# Antibody side chains at the surface of a Dabb family protein

The target was a bacterial Dabb family protein, and the binder was an antibody Fv with heavy and light variable domains.

Target sequence: MVEHIVMFKIKRNTPADKINSMTESLHGLKNKIPALIDMHAGVNFSHRNKGFDVMLVSRFRNKEDLKIYVDHPEHRKVIEETIQPIREDLIVGDLEY

Starting antibody: VH: QVQLQQSGAELMKPGASVKISCKATGYGAKYLEVAWVKQRPGHGLEWIGEIDSISGRTNYNEKFKGKATFTADTSSNTAYMQLSSLTSEDSAVYYCARNFVFAPRMEYWGQGTTLTVSS VL: DIQMTQTTSSLSASLGDRVTISCRASQDIDNDLNWYQQKPDGTVKLLIYYASRLHSGVPSRFSGSGSGTDYSLTISNLEQEDIATYFCQQDDSAPYTFGGGTKLEIK

Predicted structure:
Amino acid sequence: MVEHIVMFKIKRNTPADKINSMTESLHGLKNKIPALIDMHAGVNFSHRNKGFDVMLVSRFRNKEDLKIYVDHPEHRKVIEETIQPIREDLIVGDLEY
Amino acid sequence: QVQLQQSGAELMKPGASVKISCKATGYGAKYLEVAWVKQRPGHGLEWIGEIDSISGRTNYNEKFKGKATFTADTSSNTAYMQLSSLTSEDSAVYYCARNFVFAPRMEYWGQGTTLTVSS
Amino acid sequence: DIQMTQTTSSLSASLGDRVTISCRASQDIDNDLNWYQQKPDGTVKLLIYYASRLHSGVPSRFSGSGSGTDYSLTISNLEQEDIATYFCQQDDSAPYTFGGGTKLEIK
Repeated sequence: MVEHIVMFKIKRNTPADKINSMTESLHGLKNKIPALIDMHAGVNFSHRNKGFDVMLVSRFRNKEDLKIYVDHPEHRKVIEETIQPIREDLIVGDLEY
Repeated sequence: QVQLQQSGAELMKPGASVKISCKATGYGAKYLEVAWVKQRPGHGLEWIGEIDSISGRTNYNEKFKGKATFTADTSSNTAYMQLSSLTSEDSAVYYCARNFVFAPRMEYWGQGTTLTVSS
Repeated sequence: DIQMTQTTSSLSASLGDRVTISCRASQDIDNDLNWYQQKPDGTVKLLIYYASRLHSGVPSRFSGSGSGTDYSLTISNLEQEDIATYFCQQDDSAPYTFGGGTKLEIK
């Protein structure tokens, strides 16, 4: 199993509807990308989040399926259209178990 | 389709600095992740490093720290590499290439910029 | 740093041949291996990523295989346009190092 975790720092004064569009589009990928077993996107409520206040956790069978997901046109579309315009920074964690 | 256009060939003296540009156009050109590569005749390809053009975060190959400096201008979709304190060892073809933000592979490449450093 | 080795620096082959180019990593790179084609005019294109995945628009006569430390690029039914130098690259751990290249010529 593989967990793909991304933490996002969002630009100041980003409207809440843009953040909701991002998280809704991420959740919608479960219905579009068979390699994606599960997706949870939302608020990083840790007091130690260092300004990375939005995050996702996603699950895959193995590293190959993660690579299929990363390159899937629907995933690239969500990244380019809903995330890159509003993010200031990101950190990625990939964990195998 | 992203297209990368690099600045033209440069002829420089030892000790000078040079700035090579990499402009992106086409669908998906906004919000570039950009890698830089050096090719000397007979030496293959060397990864110099990369820049996340949105955050400005860089990751340099240790071999090129102090030699190369990356910057990016998101308003013009242009990335830059400056090479400082030029020597004959810096004579090469330099490529820029686009990384997808979640993958370091270089999907689209610029045409290359030839740098000649002669005394 | 992870060292990438292409022991064959040049190959000659005939049109229609099947050609295999090898690449070895100094440690397990977990299929984080890319193949690039550099044409004589300097143009560079991605062919294969994640050891075996064909990049969009690349002819199906190109294929990649391997795992661990040993990887291969195969060109089936060799064509004139396949005259190029082929580089492997690992993208498992920075710095993302390249093999020395294999120059393919048509005899």

The site combined a helical face running from target K63 to E80, a loop carrying Q84, P85 and R87, and strand residues H4, V6, E88, D89, L90 and V92. The heavy chain addressed the strands, the loop and the later helical residues, while the light chain met the stretch from K63 to D71.

Nothing here was measured: all structures and binding effects are computational predictions. Residues are numbered sequentially along each chain, and those not labelled heavy or light belong to the target. Each variant was built on and compared with the reference, the best design up to that point.

## 1. A charge in CDR-H1

Heavy G28->D gave a predicted loss. The glycine had only grazed target E80, whereas aspartate pressed a negative charge against it. Repulsion between the carboxylates probably outweighed the added contact, and the starting design remained the reference.

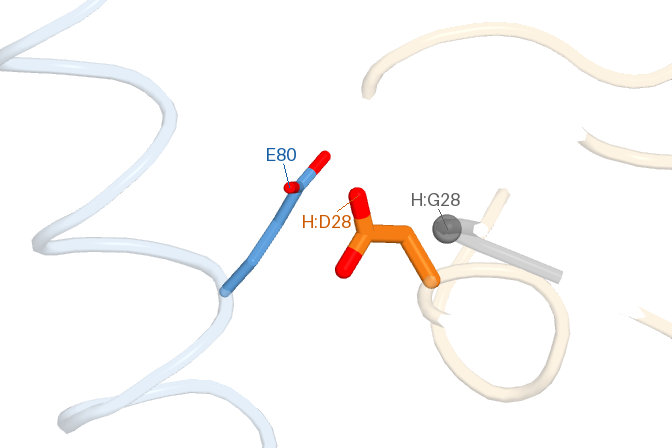
Heavy G28->D beside target E80, with the old residue gray, the new one orange and the target blue. The close-ups each come from a single predicted structure, whose polar contacts are dashed; the text follows the consensus of the predictions, so the two can differ.

## 2. CDR-H3 and CDR-L2

Heavy F102->H / light Y50->D / light R53->K was predicted to bind much worse. Heavy F102 had packed against target V6, H75, I79 and V92, light Y50 against E64 and K67, and light R53 against I68. The variant could not be placed reliably, so its contacts were unknown. A polar ring among greasy residues and an acid near E64 were both plausible liabilities.

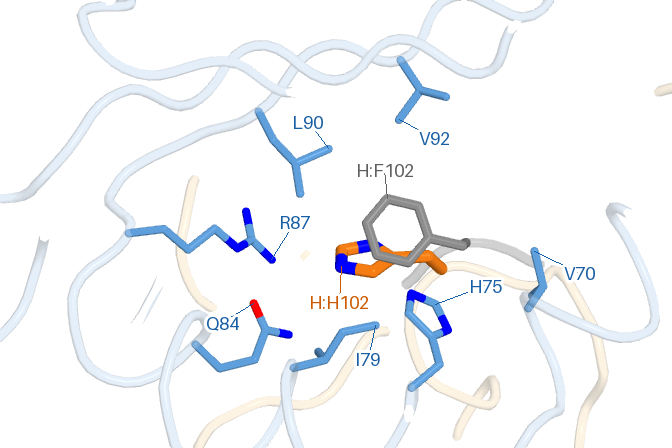
Heavy F102->H with target residues including V70, H75, I79, L90 and V92.

## 3. A longer side chain in CDR-H2

Heavy S55->R was expected to hurt badly. Serine had rested against target D89. Arginine might seem a natural partner for that acid, but no dependable binding arrangement emerged. Its bulk, or its proximity to target R87, may have been the obstacle.

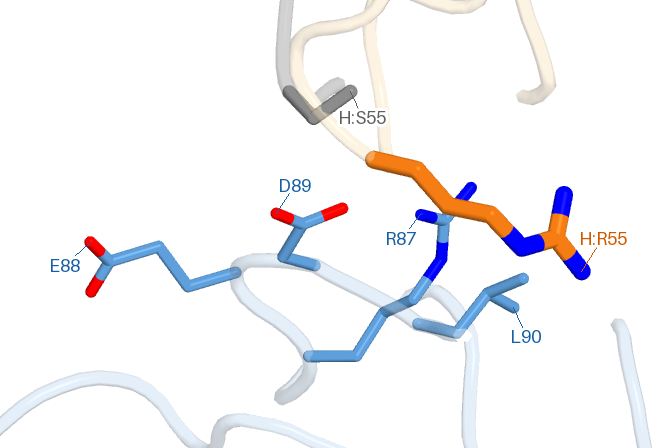
Heavy S55->R, laid onto the reference pose, near target R87, E88, D89 and L90.

## 4. A hydroxyl in CDR-H3

With heavy F100->Y, predicted affinity was far lower. Phenylalanine had nestled among target V70, H75, R76 and I79, while the variant's position was uncertain. Tyrosine adds only a hydroxyl, which suggests that this partly nonpolar niche accommodated a polar ring tip poorly.

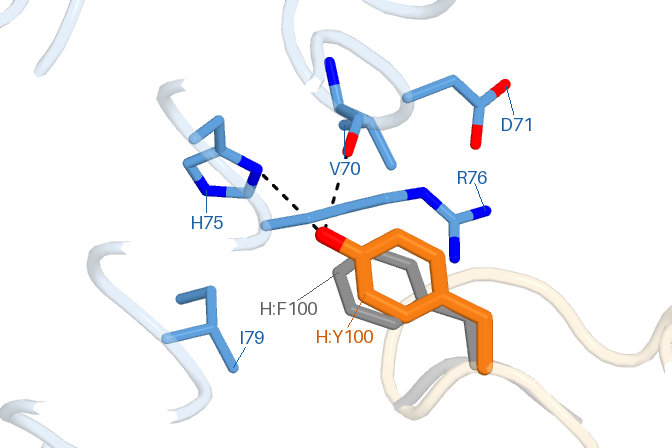
Heavy F100->Y among target V70, D71, H75, R76 and I79.

## 5. An aromatic in CDR-H1

Heavy E33->Y produced a predicted gain and became the reference. Glutamate's salt bridge to target R87 disappeared, and tyrosine made no lasting contact of its own, but heavy F102 now reached L90. Since heavy D52 also paired with R87, the glutamate may have been redundant, and the benefit may have come indirectly from better seating of CDR-H3.

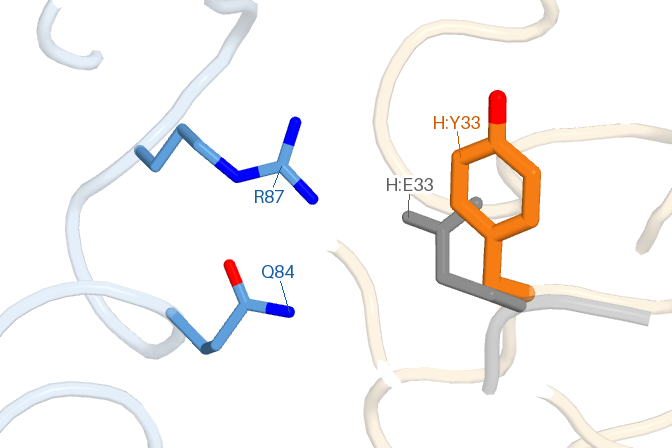
Heavy E33->Y near target Q84 and R87.

## 6. CDR-H3 and the light framework

The modelled interface improved with heavy M106->P / light Y49->N, and both changes were carried forward. Heavy 106 had no persistent target contact before or after. Light Y49 by now only brushed target D71, as did its replacement. Elsewhere, heavy E107 came near the like-charged D71 and heavy F102 lost contact with H75. These contacts did not explain the gain, though proline might have stiffened the loop.

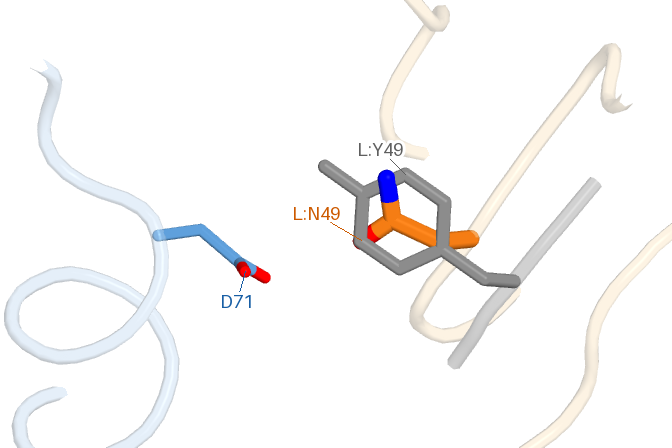
Light Y49->N beside target D71.

## 7. Neighbours in CDR-H2

Heavy I54->T / S55->R brought a large predicted loss. Isoleucine had lain against target Q84, R87 and E88, and serine against D89; the variant found no trustworthy pose. Because the arginine had already been damaging alone, little could be concluded about threonine.

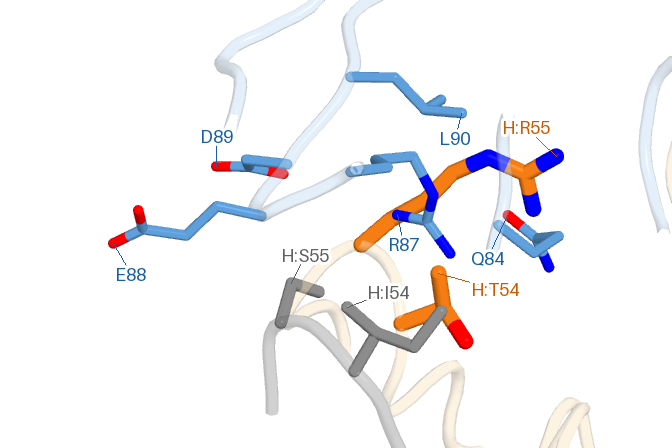
Heavy I54->T / S55->R, laid onto the reference pose, with target Q84, R87, E88, D89 and L90.

## 8. Across the heavy-chain loops

Heavy Y27->Q / R57->W / N99->T was predicted to bind better and became the reference. Heavy Y27 had packed on target E80 and hydrogen-bonded to E81, and heavy R57 had formed a salt bridge with D89. Neither replacement held on to the target, and heavy 99 stayed without steady contact.

Other residues gained: heavy Y33 hydrogen-bonded to Q84, heavy V101 met L90, and heavy F102 reached H4. Closer packing against the strands may have repaid the lost polar contacts, although no single change could be credited.

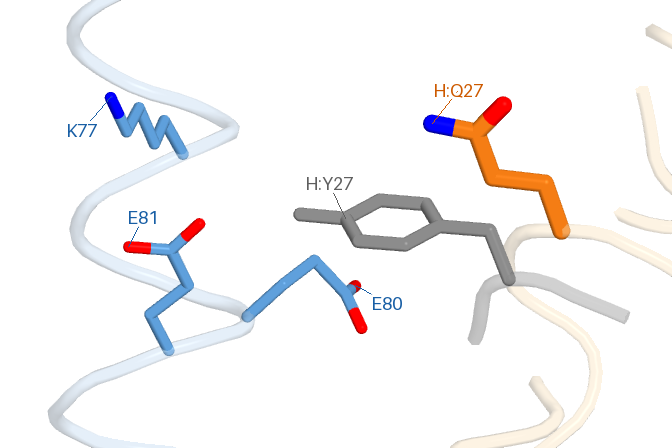
Heavy Y27->Q near target K77, E80 and E81.

## 9. Along CDR-H3

For heavy F100->Y / F102->L / E107->Y, the modelled interface deteriorated sharply. Heavy F102 had been surrounded by target H4, V6, V70, H75, I79, L90 and V92; leucine kept only H4, V70 and V92. Heavy Y100 hydrogen-bonded to R76 but left V70, H75 and I79, and heavy 107 lost its salt bridge to R76. A new hydrogen bond from heavy Y33 to R87 apparently could not compensate.

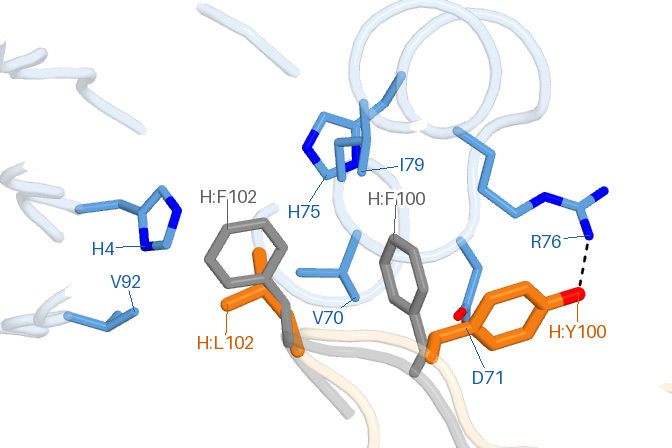
Heavy F100->Y / F102->L with target H4, V70, H75, R76, I79 and V92.

## 10. CDR-H2, CDR-H3 and CDR-L2

A large predicted loss followed heavy I54->H / heavy F102->M / light R53->K. Histidine hydrogen-bonded to target Q84 and still touched R87, but gave up E88, while heavy Y31 slipped off P85. Methionine retained the same reduced contacts as leucine, suggesting that the pocket suited a broad, flat ring. Light R53 had been making a salt bridge and a backbone hydrogen bond to E64 while packing on I68; lysine merely skimmed I68 despite keeping the charge.

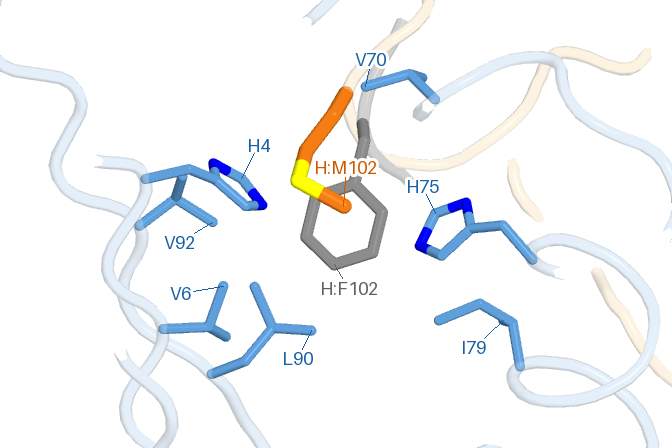
Heavy F102->M among target H4, V6, V70, H75, I79, L90 and V92.

## 11. CDR-H1, CDR-H3 and CDR-L2

Predicted affinity fell steeply with heavy Y33->F / heavy E107->P / light R53->Q. Phenylalanine lacked the hydroxyl that had bonded to target Q84, proline could not pair with R76, and glutamine lost the hold on E64. Heavy F100 also came away from V70, H75 and I79, and heavy D52 approached the like-charged D89. The polar contacts may together have kept the aromatic core seated.

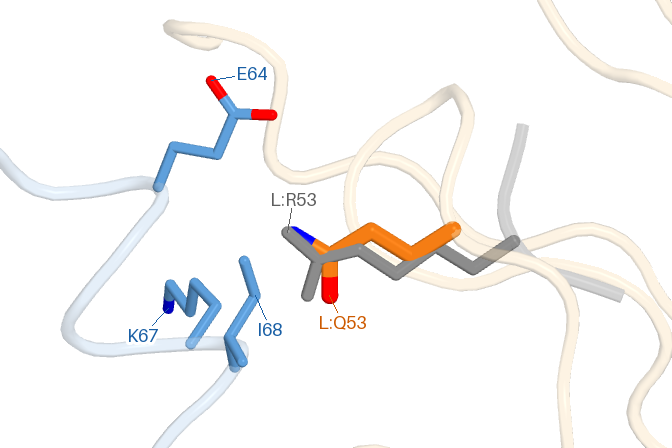
Light R53->Q beside target E64, K67 and I68.

## 12. A charge in CDR-H3

Heavy R105->L was predicted to bind far worse. Arginine had formed a salt bridge with target D71, whereas leucine made no sustained contact, and heavy Y33 lost its bond to Q84. This lone change suggested that the pairing with D71 was well worth having a positive charge close to target R76.

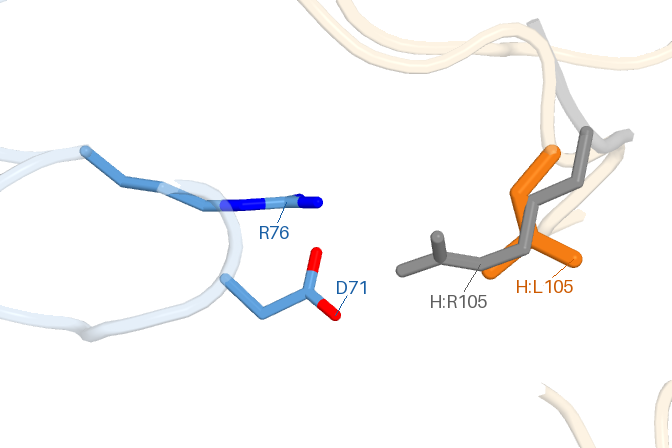
Heavy R105->L near target D71 and R76.

## 13. CDR-H2 at the target loop

Heavy D52->S / I54->L was expected to hurt severely. Aspartate had supplied the remaining salt bridge to target R87, and isoleucine had fitted against Q84, R87 and E88. The variant's placement was too uncertain to read contacts from. Losing the charge was a plausible cause, but leucine's different branching could also have mattered.

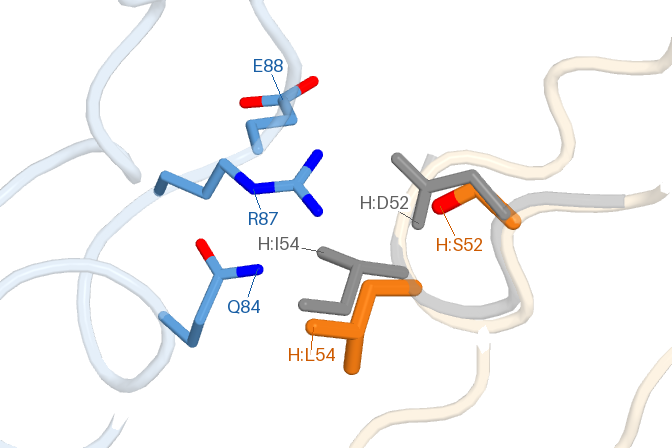
Heavy D52->S / I54->L, laid onto the reference pose, beside target Q84, R87 and E88.

## 14. CDR-H2 and CDR-H3

Heavy I54->D / F100->Y / A103->L gave a predicted loss. Aspartate traded isoleucine's packing for a salt bridge to target R87, which also gained a hydrogen bond from heavy Y33. Heavy Y100 bonded to H75 and the V70 backbone but no longer packed on I79. Leucine pressed on V70, which alanine had hardly reached. The new polar bonds may not have repaid the cost of shedding water and losing nonpolar contact.

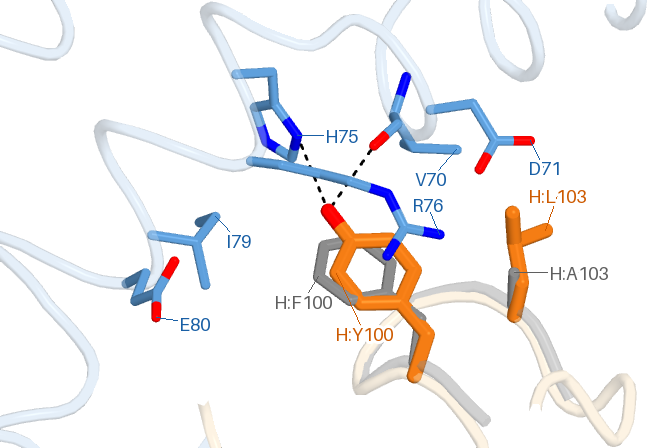
Heavy F100->Y / A103->L with target V70, D71, H75, R76, I79 and E80.

## 15. An amide in CDR-L1

Light D32->N left predicted affinity essentially unchanged, and the reference was kept. A salt bridge to target K67 became a hydrogen bond, suggesting that a neutral polar partner sufficed there.

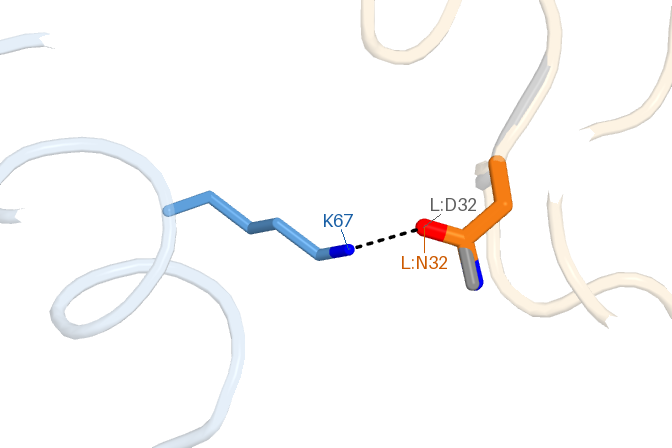
Light D32->N beside target K67.

## The resulting design

Variant 8 was the best overall, with a confidently modelled interface and a large predicted gain over the start. It carried heavy Y27->Q / E33->Y / R57->W / N99->T / M106->P and light Y49->N.

Final antibody: VH: QVQLQQSGAELMKPGASVKISCKATGQGAKYLYVAWVKQRPGHGLEWIGEIDSISGWTNYNEKFKGKATFTADTSSNTAYMQLSSLTSEDSAVYYCARTFVFAPRPEYWGQGTTLTVSS VL: DIQMTQTTSSLSASLGDRVTISCRASQDIDNDLNWYQQKPDGTVKLLINYASRLHSGVPSRFSGSGSGTDYSLTISNLEQEDIATYFCQQDDSAPYTFGGGTKLEIK

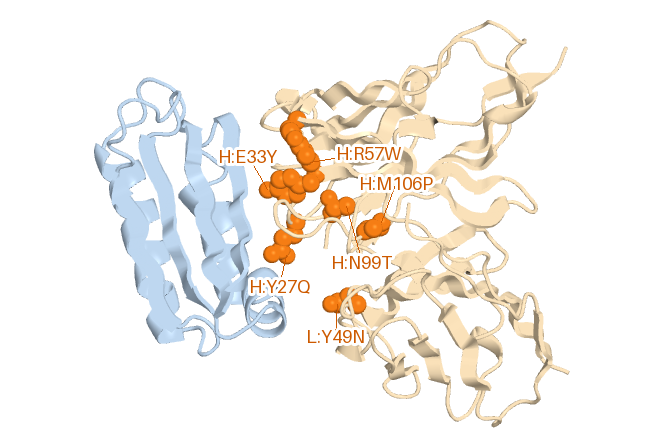
The final complex, with the target pale blue, the antibody pale orange and side chains that differ from the start as orange spheres.

## What the predictions favor

The predictions favor a nonpolar aromatic core: phenylalanine at heavy 100 against target V70, H75, R76 and I79, and at heavy 102 reaching the strand residues H4, V6, L90 and V92. Arginine at heavy 105 should pair with D71. These preferences are clearest for heavy 100 and 105, which were changed alone.

At the target loop, the models favor tyrosine at heavy 33 and a small residue at heavy 55. Combined changes also support keeping heavy D52 for R87, heavy I54 for packing, heavy E107 for R76 and light R53 for E64. Light 32 can be an acid or an amide.

The predictions argue against an acid at heavy 28 beside E80, arginine at heavy 55, a hydroxyl on heavy 100, and probably smaller or polar replacements at heavy 102. Salt bridges are best judged individually, since those from heavy 33 and 57 were both given up in variants with higher predicted affinity.